A nanobody against a DUF4160 protein

The surface covered by the nanobody combined a helix, nearby strands and the C-terminal tail of the target, a DUF4160 domain-containing protein from Bacteriovoracaceae. It mixed hydrophobic side chains with lysines and acidic residues.

Target sequence: MPKLYEYKGLVIFFYSNEHEPIHVHAQYGDTEGKIEIVLLMGQIVGLKYERVTGRKSLNRSKRLQFEKLVKVLADEIVQSWINYFVLHKKIITKKIDLKL

Starting nanobody: QVQLQESGGGLVQAGGSLRLSCAASGNIFSFNLMGWYRQAPGKERELVASIVRNGLTDYADSVKGRFTISRDNAKNTVYLQMNSLKPEDTAVYYCAAEQFRLSPSTNRYTRVGTYWGQGTQVTVSS

Backbone model:
Amino acid sequence: MPKLYEYKGLVIFFYSNEHEPIHVHAQYGDTEGKIEIVLLMGQIVGLKYERVTGRKSLNRSKRLQFEKLVKVLADEIVQSWINYFVLHKKIITKKIDLKL
Amino acid sequence: QVQLQESGGGLVQAGGSLRLSCAASGNIFSFNLMGWYRQAPGKERELVASIVRNGLTDYADSVKGRFTISRDNAKNTVYLQMNSLKPEDTAVYYCAAEQFRLSPSTNRYTRVGTYWGQGTQVTVSS
């Protein structure tokens, strides 16, 4: 499980066997959500929050924190996805103690 | 030293338009986030619109569909196009920029700085 960030108790990660479209997941306790990073011709054009089937949804506060983190760091998340799934590089977890 | 300078404020009739500009003294691509805030008399400063380095934007509900934030990297300038102005939009508008840095020794993000302009007055008359 490649963990990308730790942020306000959220763990932000990829599942090891994912493929396009690019999704990033957030876990907080027994709750989880995911965001699709929407690309058009290599450009980030949008984000789509989705429930994870079979999992409890993030509460509103944690969902908003997750959405803000992904918005601010979407470029880096896309590069991490490429690094892990295409280039087979390991992910080094980054800690975010500041409010985004 | 980073400096932000707002311009484009003024007096306008309701229904009118203004375009605010925020010129930066440094390379604006070095900021993770830039945005516009406003403060009306007796109220707290509130976020109006923001633009992330990657181009994604966010807006306060009260301005969605009326205001557009944009960026021109070649001119080191961020804009706020304000259309369909209402008297409730009367405020001092501030440009802000935030910069984060990843510490390579701890893999931890820290805030390098938050920078503010001096503000520009927008007054919307009925």
């Amino acid at each position: 499980m490649p963990k990308l960030y730790e942020y306000k108790g959220l763990v932000i990660f990829f599942y090891s066997n994912e493929h396009e479209p690019i999704h990033v997941h957030a876990q907080y306790g027994d709750t989880e959500g995911k965001i699709e990073i929407v690309l058009l011709m290599g450009q980030i054009v949008g984000l789509k929050y989705e429930r994870v089937t079979g999992r409890k949804s993030l509460n509103r506060s944690k969902r908003l924190q997750f959405e803000k983190l992904v918005k601010v760091l979407a470029d880096e998340i896309v590069q991490s996805w490429i690094n892990y799934f295409v280039l087979h590089k390991k992910i080094i977890t980054k800690k975010i103690d500041l409010k985004l | 030293q980073v400096q932000l300078q707002e311009s484009g404020g003024g007096l306008v009739q309701a229904g009118g338009s203004l375009r605010l500009s925020c010129a930066a003294s440094g390379n604006i691509f070095s900021f993770n986030l830039m945005g516009w805030y406003r403060q009306a008399p007796g109220k707290e400063r509130e976020l109006v619109a923001s633009i992330v380095r990657n181009g994604l934007t966010d807006y306060a509900d009260s301005v969605k569909g009326r205001f557009t934030i944009s960026r021109d990297n070649a001119k080191n300038t961020v804009y706020l196009q304000m259309n369909s102005l209402k008297p409730e939009d009367t405020a001092v508008y501030y440009c802000a920029a935030e910069q984060f840095r990843l510490s390579p020794s701890t893999n931890r993000y820290t805030r390098v700085g938050t920078y503010w302009g001096q503000g520009t007055q927008v007054t919307v008359s009925s």

Numbering runs sequentially along each chain, not by an antibody scheme. Initially, the binder's CDR2 lay against target I44, L47, K71, V72 and D75, while CDR3 paired its backbone with target K95 and reached the tail. Every structure here, and every gain, loss or tie in binding, was a computational estimate. Each variant was built on, and compared with, the best design so far, called the working design.

The L33I, R108T mutant was predicted to bind more avidly than the starting design. In CDR1, I33 reached target V72, where leucine had made no steady contact. In CDR3, R108 had formed a salt bridge with target D97 but sat near the like charge of K95; neutral T108 packed against that lysine instead. Binder Y109 also gained a backbone hydrogen bond to target D97. Either mutation could have been responsible, and both were carried forward.

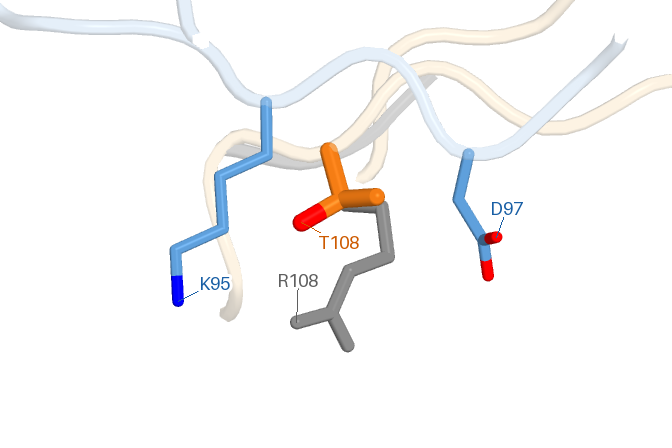
R108T beside target K95 and D97, with the old side chain gray, the new one orange and target residues blue. Here and below, any dashes link polar atoms that lie close in one sampled model; the text counts only contacts that most of the models share.

Predicted binding by the R111T variant resembled that of the working design. This CDR3 arginine had rested on target L98 and hydrogen-bonded to the K99 backbone, whereas threonine only grazed the tail. Gains elsewhere, including a salt bridge from binder E98 to target K68, may have offset the losses. The mutation was not kept.

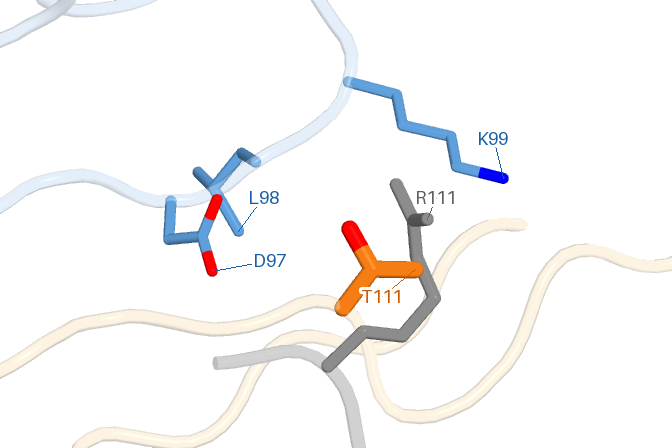
R111T with target D97, L98 and K99.

With L102Y, the binder was expected to bind worse. Both leucine and tyrosine at this CDR3 position lay against target K94, so the contacts did not explain the decline.

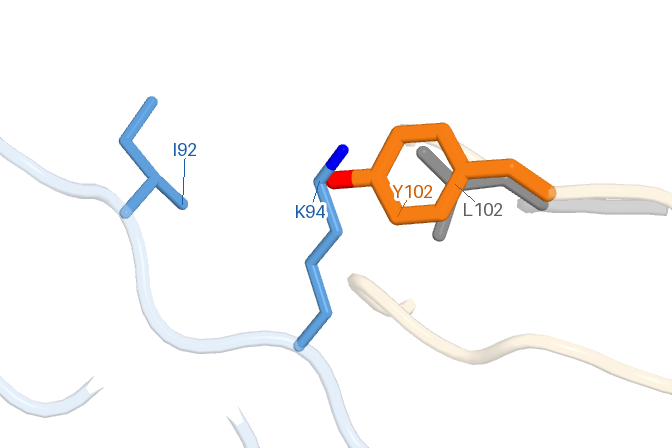
L102Y with target I92 and K94.

The binder bearing Y109T fell far short of the working design in the calculations. This CDR3 tyrosine had packed against target I96 and hydrogen-bonded to E76, while its backbone paired with K95 and D97. Threonine, probably too short to span those side chains, gave no reliable model of the complex.

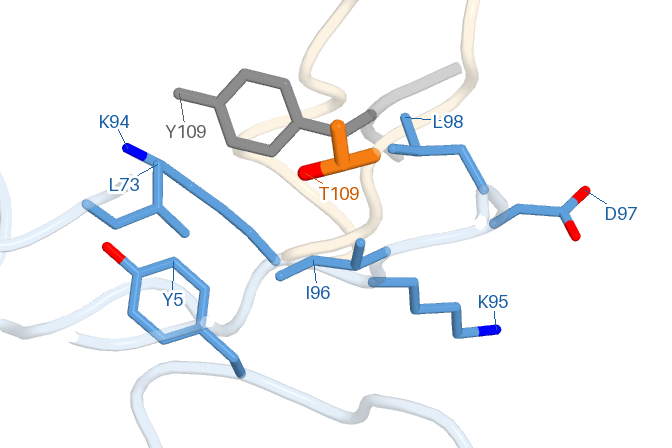
Y109T laid onto the earlier design's pose, with target Y5, L73 and K94 to L98.

For L56F with L102D, computed binding was much lower. In CDR2, F56 touched target I44, L47 and K71 just as leucine had, and D102 added a salt bridge to target K94. However, binder F100 and R111 lost contacts with the end of the tail. Neither mutation could be blamed individually, but a new salt bridge was evidently no guarantee of improvement.

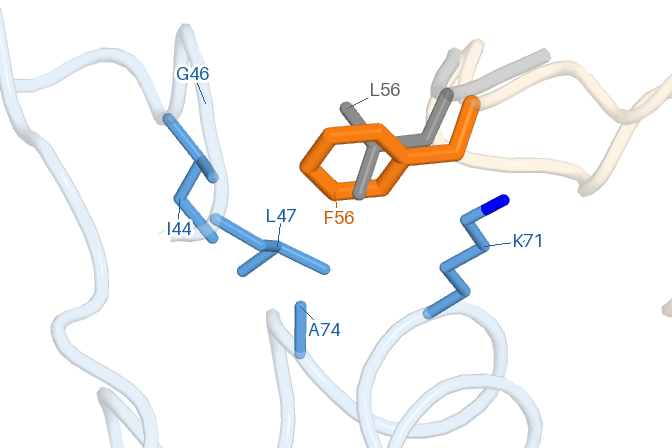
L56F with target I44, G46, L47, K71 and A74.

The short version for Y109L was a prediction of far worse binding. No dependable pose emerged to replace tyrosine's contacts with target E76 and I96, suggesting that a branched hydrophobic side chain could not stand in for the ring and hydroxyl.

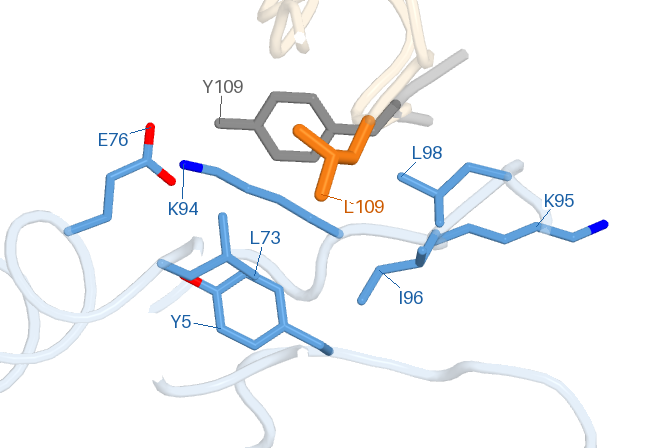
Y109L with target Y5, L73, E76, K94 to I96 and L98.

The F100W, L102Y mutant was expected to bind more avidly than the working design. In CDR3, F100 had touched target L98 and L100; the larger tryptophan also reached L69, V72 and L73, bridging tail and helix. Binder Y102 stayed against target K94. Elsewhere, binder S50 gained a hydrogen bond to target K71 as N54 and T57 lost theirs, and binder E98 paired with target K68. Since L102Y alone had been unfavorable, tryptophan was the likelier source of the gain. Both mutations entered the working design.

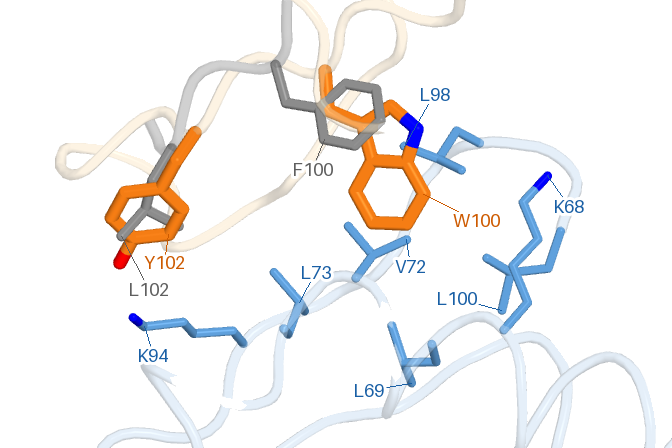
F100W and L102Y with target K68, L69, V72, L73, K94, L98 and L100.

When R111T was made in this new background, predicted binding surpassed that of the working design. Threonine again barely reached the tail, but the arginine it replaced now sat near target K68. Relief of that repulsion may explain why a previously neutral mutation helped. Binder N54 also gained a hydrogen bond to target D75, and T111 was carried forward.

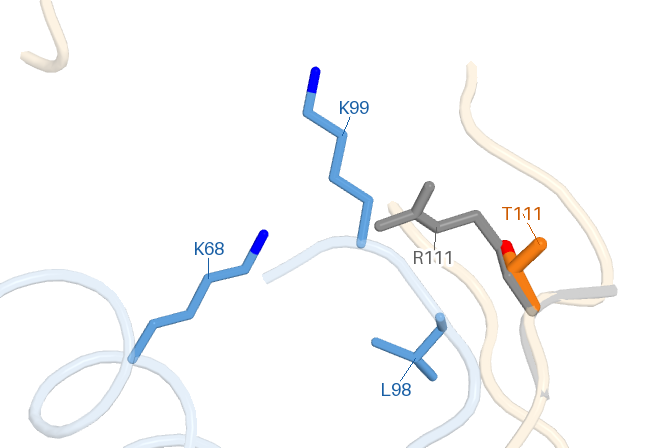
R111T with target K68, L98 and K99.

With S50W and W100V, the binder was predicted to bind far worse. In CDR2, W50 traded serine's hydrogen bond to target K71 for packing against K68 and K71. Of tryptophan's partners, binder V100 retained only target L98. The emptied hydrophobic patch was a plausible cause, although the two mutations were not separated.

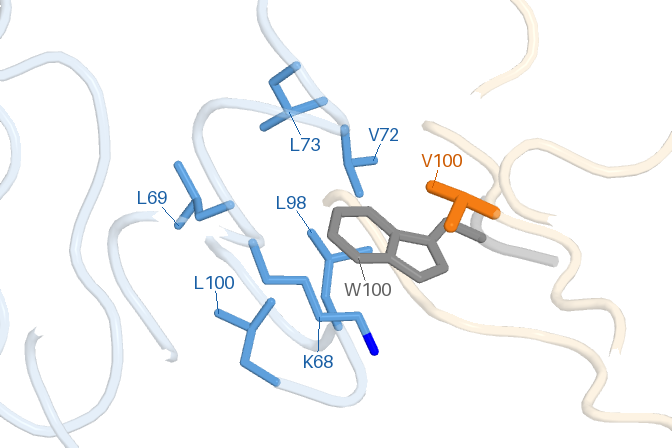
W100V with target K68, L69, V72, L73, L98 and L100.

The binder bearing I33F and N54Q performed like the working design in the calculations. F33 kept the contact with target V72 and added K68, while in CDR2, Q54 hydrogen-bonded to the target V72 backbone instead of D75. The larger side chains brought no net benefit together and were not kept.

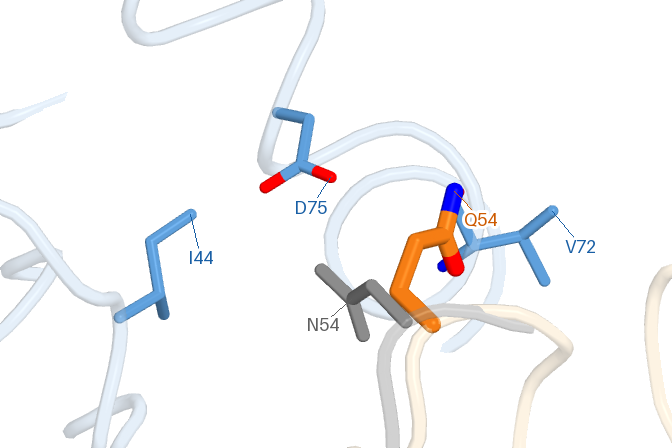
N54Q with target I44, V72 and D75.

For I33P with L56M, modelled binding was lower. P33 still touched target V72, and M56 added target K71 to leucine's partners, I44 and L47. Binder W100, however, lost target L69. Proline may have constrained CDR1 unfavorably, but its effect could not be separated from methionine's.

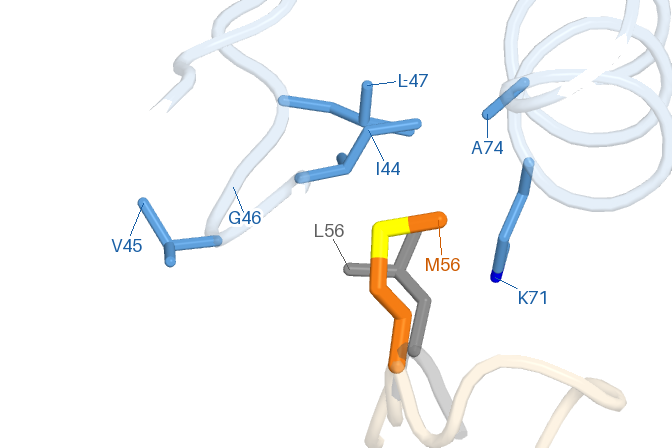
L56M with target I44 to L47, K71 and A74.

The forecast for V52E with D58N was much weaker binding. In CDR2, V52 had packed against target K71 and V72, and D58 had formed a salt bridge with K71. Neither replacement held a steady contact, the binder shifted, and its S50 and N54 lost their hydrogen bonds. Putting a charge on a hydrophobic contact while removing lysine's partner probably unseated the loop.

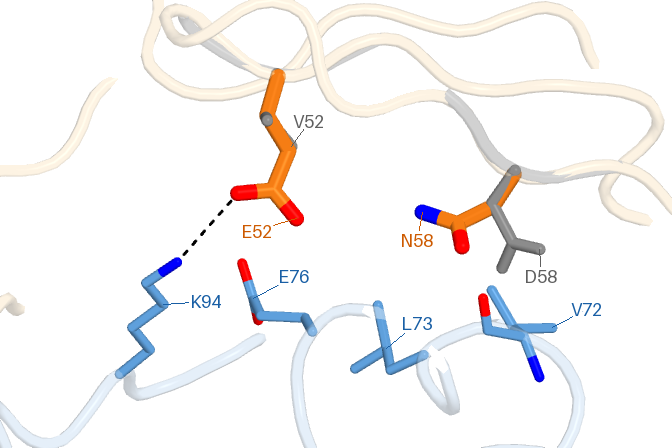
V52E and D58N, with the old binder laid onto the new pose, and target V72, L73, E76 and K94.

The L56H, Y109K mutant was predicted to bind far less avidly. It yielded no trustworthy pose. Both mutations put polar groups where the binder had covered hydrophobic target residues, I44 and L47 for leucine, L73 and I96 for tyrosine. Earlier results suggested that losing the tyrosine could have been enough.

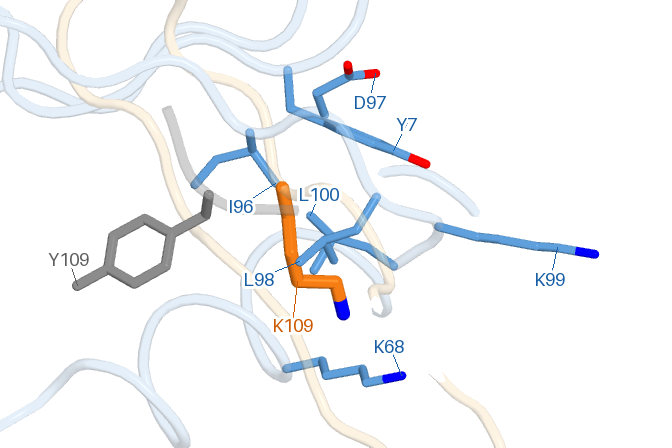
Y109K laid onto the earlier design's pose, with target Y7, K68 and I96 to L100.

Computed binding by the W100F variant trailed far behind that of the working design. Phenylalanine kept target V72 and L98 but lost L69, L73 and L100. This reversion isolated the tryptophan's contribution, which probably came from the reach of its larger ring system.

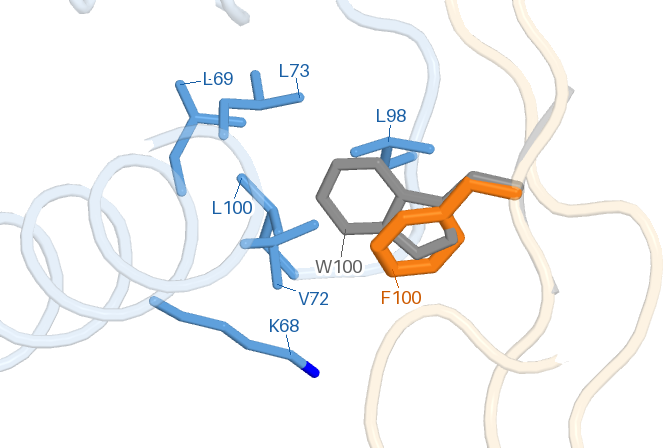
W100F with target K68, L69, V72, L73, L98 and L100.

With Y102R, the binder was expected to bind much worse. Tyrosine had lain against target K94, and arginine left no credible pose. Repulsion from that lysine was a reasonable, though unconfirmed, explanation.

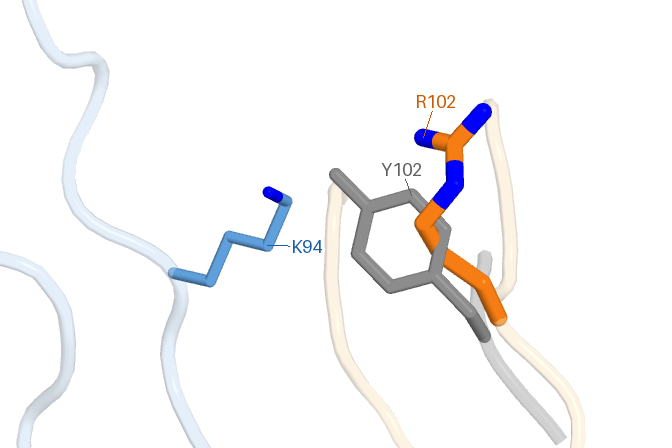
Y102R with target K94.

The binder bearing Y109M underperformed the working design in the predictions. Methionine preserved the backbone pairing with target K95 and D97 and packed against I96 and L98, but lost L73 and the hydrogen bond to E76. Its long, flexible chain apparently filled part of tyrosine's role, making it less damaging than threonine or leucine had been in an earlier background.

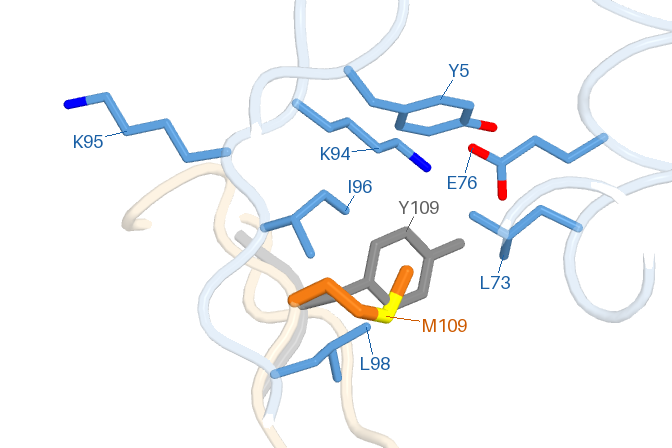
Y109M with target Y5, L73, E76, K94 to I96 and L98.

For W100F with T114E, predicted binding was far lower. In CDR3, E114 formed a salt bridge with target K99, where threonine had made no steady contact. Binder F100 again lost target L69, L73 and L100, and the added charge pair did not make up for the missing tryptophan.

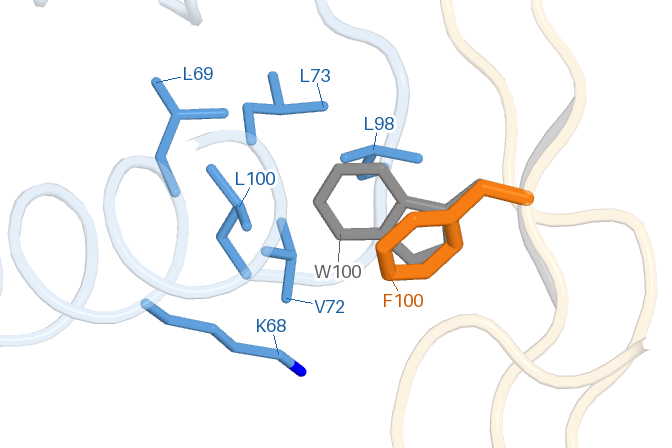
W100F with target K68, L69, V72, L73, L98 and L100.

The best design overall carried L33I, F100W, L102Y, R108T and R111T. Its interface was modelled with confidence, and it was predicted to bind far better than the starting nanobody.

Final nanobody: QVQLQESGGGLVQAGGSLRLSCAASGNIFSFNIMGWYRQAPGKERELVASIVRNGLTDYADSVKGRFTISRDNAKNTVYLQMNSLKPEDTAVYYCAAEQWRYSPSTNTYTTVGTYWGQGTQVTVSS

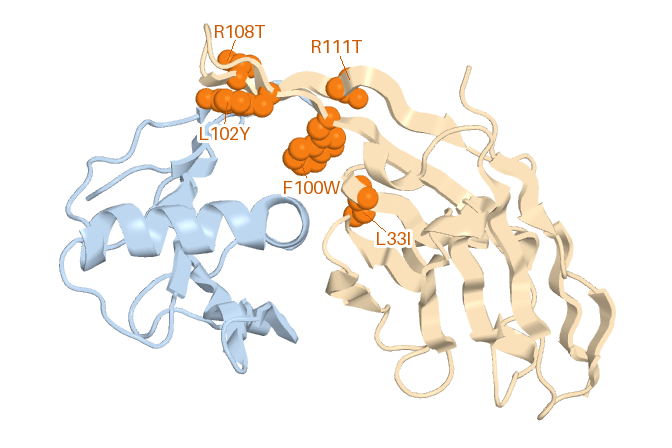
The final complex, with the target pale blue, the binder pale orange and side chains that differ from the start as orange spheres.

The predictions favored two aromatic anchors in the binder: W100 spanning target L69, V72, L73, L98 and L100, and Y109 covering target L73 and I96 while hydrogen-bonding to E76, with backbone pairing to K95 and D97. Support came from hydrophobic binder residues at 33, 52 and 56, and from acidic D58 and E98 facing target K71 and K68, though none was tested alone. Near the target's lysines, the predictions favored uncharged side chains at binder positions 102, 108 and 111. They argued against arginine there, against shrinking or replacing either anchor, against changing V52 and D58 together, and against counting on a peripheral salt bridge to replace lost hydrophobic packing.